Engineer: The target is VanB, a bacterial vanillate O-demethylase oxidoreductase: MTSPTDRIEKKVHLRAPRERVWRAISRSAEFGTWFGMQVDGEFAPHTTLGARIVPTQVDPEVAEKQKAFDGAPFELYIEQMEPMRLFSFRWHPYTVEKQDYGTAPTTLVVFELEDADGGTLLTVSESGFDEIPLERRAKAFADNEGGWAIQTQLIARYLAHAGG

The starting design is a 91-residue minibinder: SAKEKLFDLLKSKKFSPEKQAEIAGFLFLNALDELVDKNPENAVKVMEALVLYKNGEIDEDELVRRAKKYLKPEDQEIFEEFMKHARLKKQ

Where does it sit?

Analyst: Against a target helix spanning Arg137 to Glu145, and loop residues including Pro4, Thr5 and Leu134. All structures and binding outcomes here are computed, not measured.

Engineer: How would you characterise the impact on the bound state of giving the binder isoleucine in place of Val36, alanine in place of Pro40 and aspartate in place of Glu41?

Analyst: It is predicted to be destabilised. The original residues lie against target Leu134, Glu135, Ala138 and Lys139. The variant has no reliable placement, so the cause is unclear. The start remains the working design.

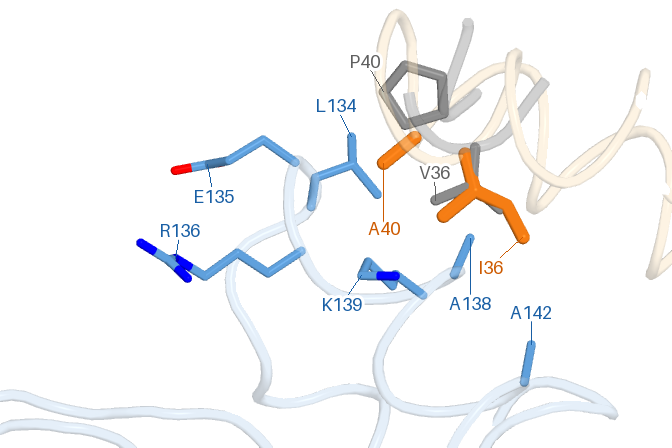
Isoleucine in place of Val36 and alanine in place of Pro40 near target Leu134, Ala138 and Lys139, with old side chains gray, new ones orange and target residues blue. Dashes in these pictures mark polar contacts in a single prediction; only those that persist from model to model count as bonds in the text.

Engineer: Would I regret ordering lysine in place of Leu29, alanine in place of Glu60 and phenylalanine in place of Leu71?

Analyst: No, predicted binding improves greatly, and this becomes the working design. Lys29 grazes target Ala142, whereas leucine has no lasting contact; positions 60 and 71 stay off the interface. Lysine may suit the nearby acidic target Asp143, but no replacement can take sole credit.

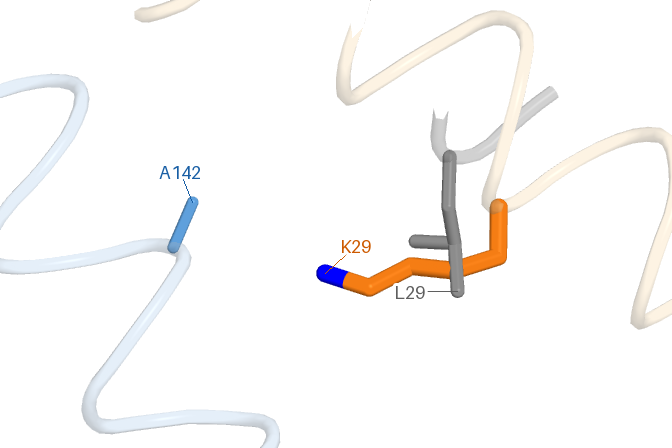
Lysine in place of Leu29, with target Ala142.

Engineer: With lysine in place of Pro40, tryptophan in place of Met47 and glutamine in place of Lys54, does the binder hold on more tightly?

Analyst: Seemingly not; its modelled grip loosens sharply, with no dependable docking. Met47 nestles against target Ala138, Phe141 and Ala142, where tryptophan may be too bulky. Glutamine also cannot keep Lys54's salt bridge to target Glu145.

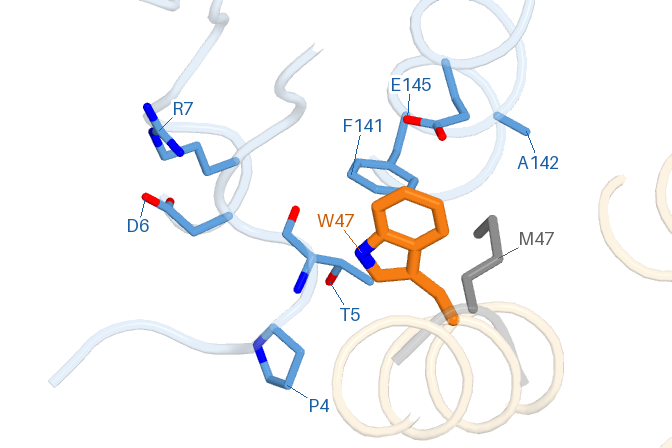
Tryptophan in place of Met47, overlaid on the working design's pose near target Phe141 and Ala142.

Engineer: How do aspartate in place of Val36, leucine in place of Val44 and tyrosine in place of Glu48 affect the bound state?

Analyst: It is predicted to be strongly destabilised, and its geometry is uncertain. Both valines contact target Ala138, while Glu48 rests against target Pro4 and Thr5. Burying aspartate's charge could be costly, though the other replacements may contribute.

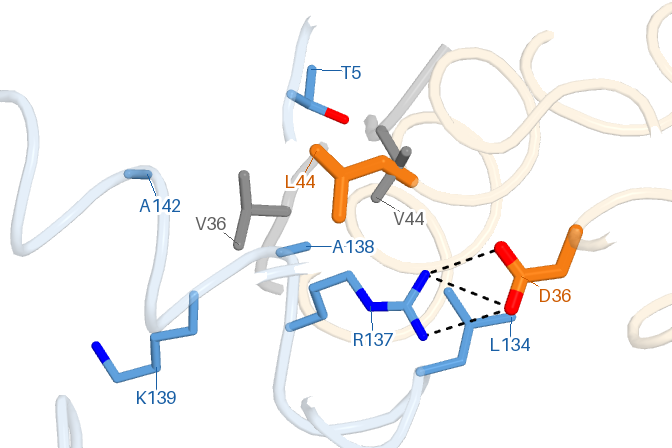
Leucine in place of Val44 and aspartate in place of Val36, near target Leu134, Ala138 and Lys139.

Engineer: Would I regret ordering phenylalanine in place of Lys19, leucine in place of Val44 and lysine in place of Met47?

Analyst: Probably; computed binding gets much worse, and no clear complex emerges. Lys19 lies off the interface, and Val44 meets target Leu134 and Ala138. A plausible cause is putting a charge into Met47's nonpolar seat beside target Phe141.

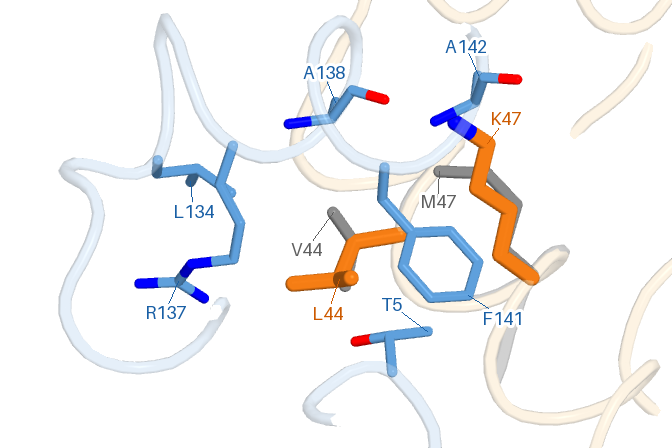
Lysine in place of Met47 and leucine in place of Val44, overlaid on the working design's pose near target Ala138 and Phe141.

Engineer: Do aspartate in place of Pro40, serine in place of Met47 and alanine in place of Val51 tighten the hold?

Analyst: Seemingly not; the predicted hold is far looser, with no settled position. Met47 and Val51 both touch target Phe141, so shrinking them probably removes hydrophobic packing around its ring.

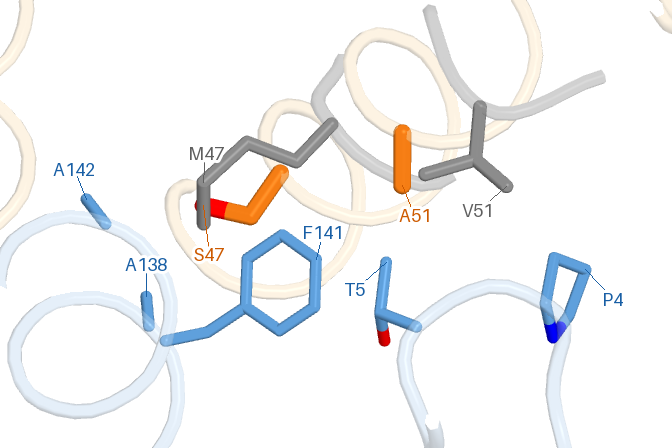
Serine in place of Met47 and alanine in place of Val51, near target Pro4 and Phe141.

Engineer: What happens to the bound state with leucine in place of Lys29, arginine in place of Glu48 and glutamate in place of Leu52?

Analyst: It is greatly destabilised in the model, which cannot place the variant reliably. Glu48 and Leu52 cover target Pro4. Disturbing that patch may hurt, as may giving up Lys29 beside target Ala142.

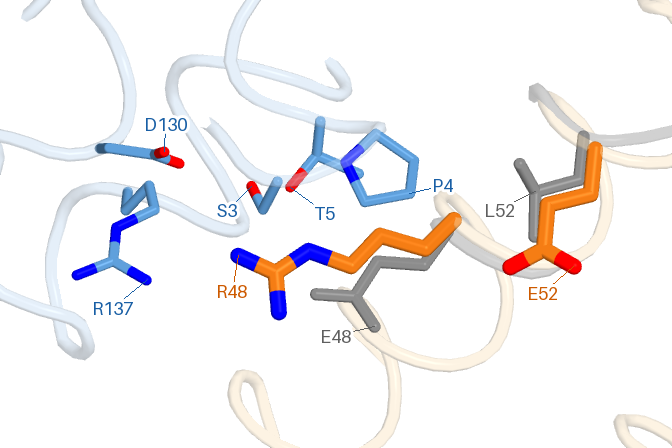
Arginine in place of Glu48 and glutamate in place of Leu52, overlaid on the working design's pose near target Pro4 and Thr5.

Engineer: Is a variant with alanine in place of Lys29, histidine in place of Asn30 and glutamate in place of Leu52 something I'd regret ordering?

Analyst: Probably; expected binding is much worse. Position 29 loses its light touch on target Ala142, and position 30 stays out of contact. Glu52 still lies against target Pro4, but a carboxylate presumably suits that nonpolar ring less than leucine does.

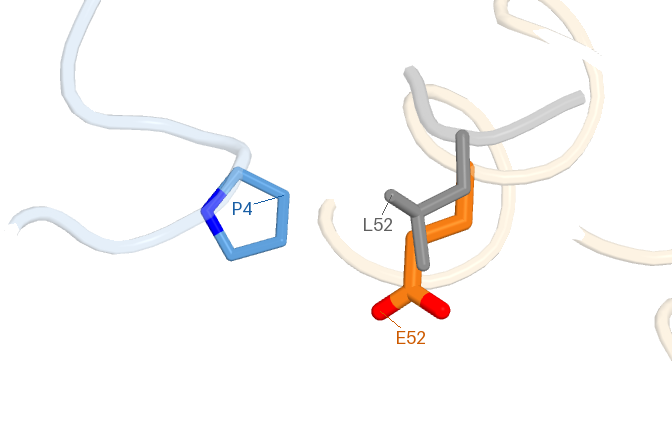
Glutamate in place of Leu52, with target Pro4.

Engineer: Is the grip tighter with tyrosine in place of Met47, arginine in place of Glu48 and serine in place of Lys54?

Analyst: Seemingly not; it is predicted to loosen greatly, leaving the new contacts uncertain. Tyrosine may crowd Met47's space beside target Phe141, arginine reverses the charge beside target Thr5, and serine cannot form the salt bridge to target Glu145.

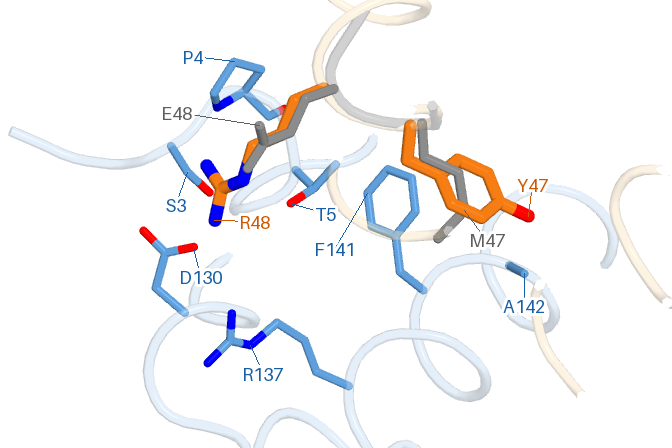
Tyrosine in place of Met47 and arginine in place of Glu48, overlaid on the working design's pose near target Pro4, Thr5 and Phe141.

Engineer: How would you characterise the bound state with alanine in place of Val36, leucine in place of Val44 and leucine in place of Met47?

Analyst: It is predicted to be stabilised, and this becomes the working design. Leu47 keeps methionine's partners, Leu44 trades target Leu134 for Arg137 while retaining Ala138, and Ala36 only brushes target Ala138. Binder Lys29 now presses against target Ala142 and forms a salt bridge with target Asp143, despite approaching the target's positive Lys139. Together the replacements may let the helices seat better.

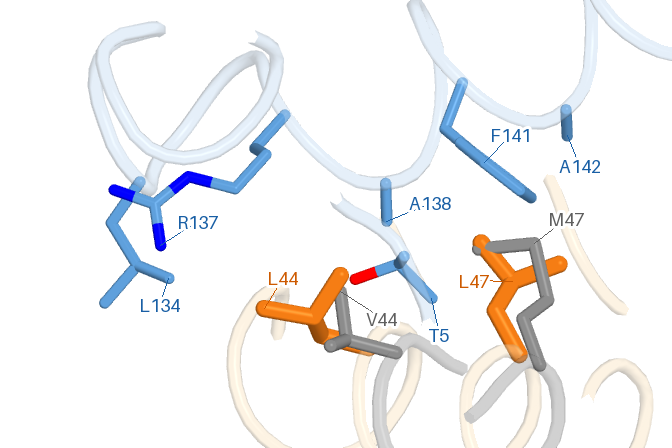
Leucine in place of both Met47 and Val44, near target Arg137, Ala138, Phe141 and Ala142.

Engineer: Would I regret ordering glutamate in place of Lys29, serine in place of Asp33 and lysine in place of Leu52?

Analyst: Probably; predicted binding gets worse. Glu29 loses the salt bridge to target Asp143, and Ser33 makes a hydrogen bond to target Lys139 where aspartate makes a salt bridge. Position 52 skims target Pro4 either way, so lost charge pairing is the likelier explanation.

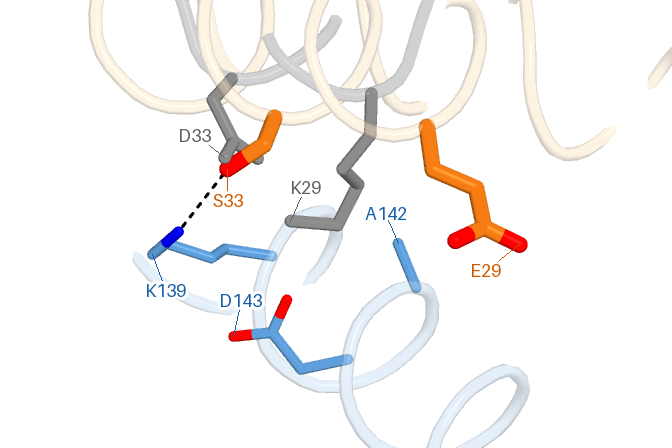
Glutamate in place of Lys29 and serine in place of Asp33, near target Lys139, Ala142 and Asp143.

Engineer: Does the binder hold more tightly with lysine in place of Leu47, lysine in place of Leu52 and glutamate in place of Asp61?

Analyst: Seemingly not; its computed grip is far weaker, with no trustworthy arrangement. Leu52 is peripheral and Asp61 lies off the interface, so suspicion falls on Lys47 bringing charge to the target's nonpolar Ala138, Phe141 and Ala142.

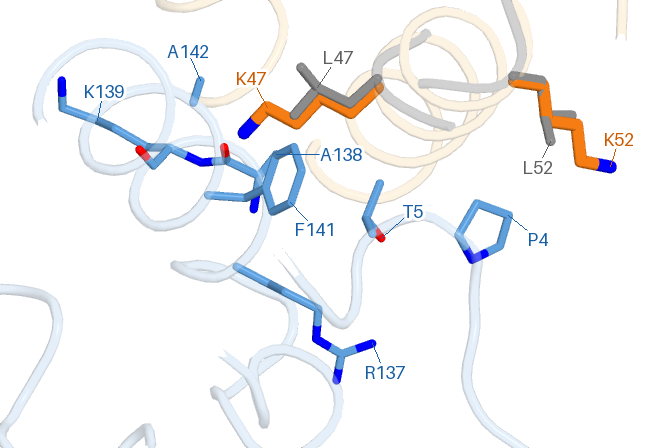
Lysine in place of both Leu47 and Leu52, overlaid on the working design's pose near target Pro4, Ala138 and Phe141.

Engineer: How does the bound state respond to alanine in place of Lys29, valine in place of Leu44 and isoleucine in place of Leu47?

Analyst: It is predicted to be heavily destabilised. Ala29 loses target Ala142 and Asp143. Val44 keeps leucine's partners and adds target Leu134, while Ile47 exchanges target Ala142 for Thr5. The missing salt bridge and reduced cover of target Ala142 may outweigh the added contacts.

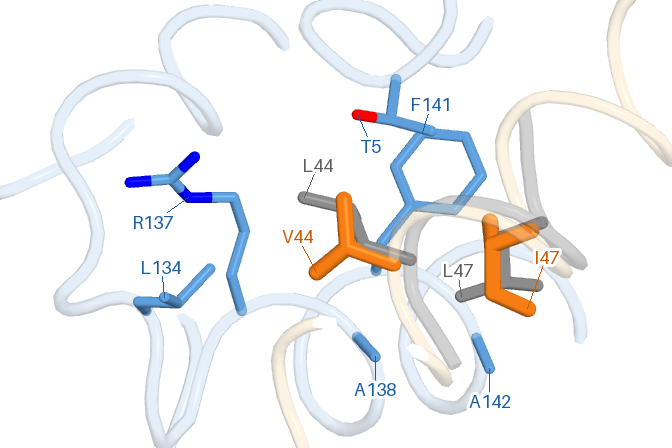
Isoleucine in place of Leu47 and valine in place of Leu44, near target Thr5, Leu134, Ala138 and Ala142.

Engineer: Would I regret ordering valine in place of Ala36, phenylalanine in place of Leu44 and leucine in place of Ala49?

Analyst: Probably; modelled binding gets much worse, without a convincing fit. Every replacement adds bulk. Phenylalanine may overfill Leu44's space against target Arg137 and Ala138, while position 49, lacking target contact, could disturb the binder's own packing.

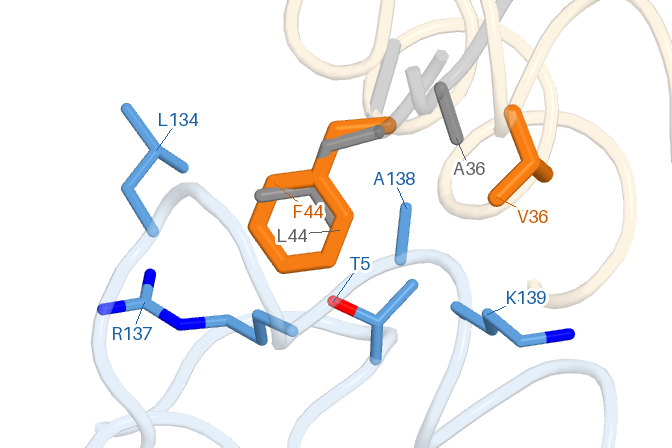
Phenylalanine in place of Leu44 and valine in place of Ala36, near target Arg137, Ala138 and Lys139.

Engineer: Do glutamine in place of Leu44, phenylalanine in place of Leu47 and isoleucine in place of Val51 give a tighter grip?

Analyst: Seemingly not; the predicted grip loosens greatly, and the placement is unresolved. The original residues form a hydrophobic stripe across target Arg137, Ala138, Phe141 and Pro4, which added polarity or bulk could disrupt.

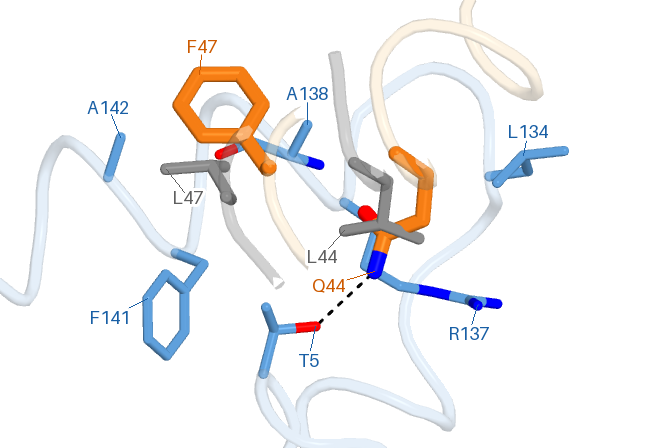
Glutamine in place of Leu44 and phenylalanine in place of Leu47, near target Arg137, Ala138 and Phe141.

Engineer: Which design comes out best?

Analyst: The one carrying Lys29, Ala36, Leu44, Leu47, Ala60 and Phe71, predicted to bind far better than the start, with a confidently modelled interface: SAKEKLFDLLKSKKFSPEKQAEIAGFLFKNALDELADKNPENALKVLEALVLYKNGEIDADELVRRAKKYFKPEDQEIFEEFMKHARLKKQ

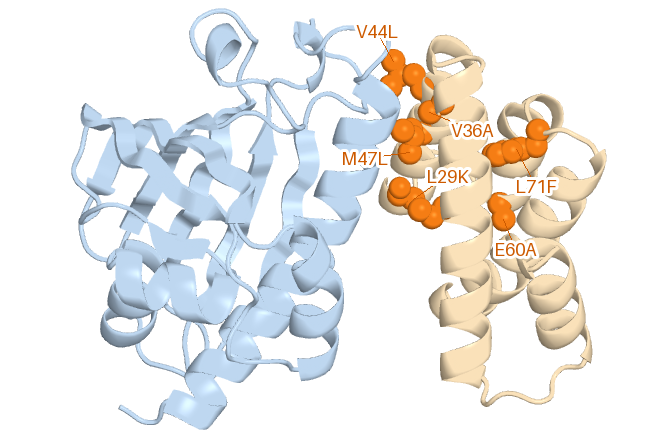
The whole final complex, with the target pale blue, the binder pale orange and side chains differing from the start as orange spheres.

Engineer: What does this target want from a binder?

Analyst: The predictions favor medium-sized aliphatic side chains along one binder helix: Leu44 against target Arg137 and Ala138, Leu47 against target Ala138, Phe141 and Ala142, and Val51 against target Pro4 and Phe141. A small Ala36 accompanies them, while binder Pro40 meets target Glu135 and binder Glu48 meets target Pro4 and Thr5.

Around that core they favor complementary charges, pairing binder Lys29, Asp33 and Lys54 with target Asp143, Lys139 and Glu145, respectively. Because the replacements come in groups, single-position preferences are inferences. With that caution, the predictions favor keeping those salt bridges and avoiding aromatic or polar side chains at binder positions 44 and 47, including a charge at 47.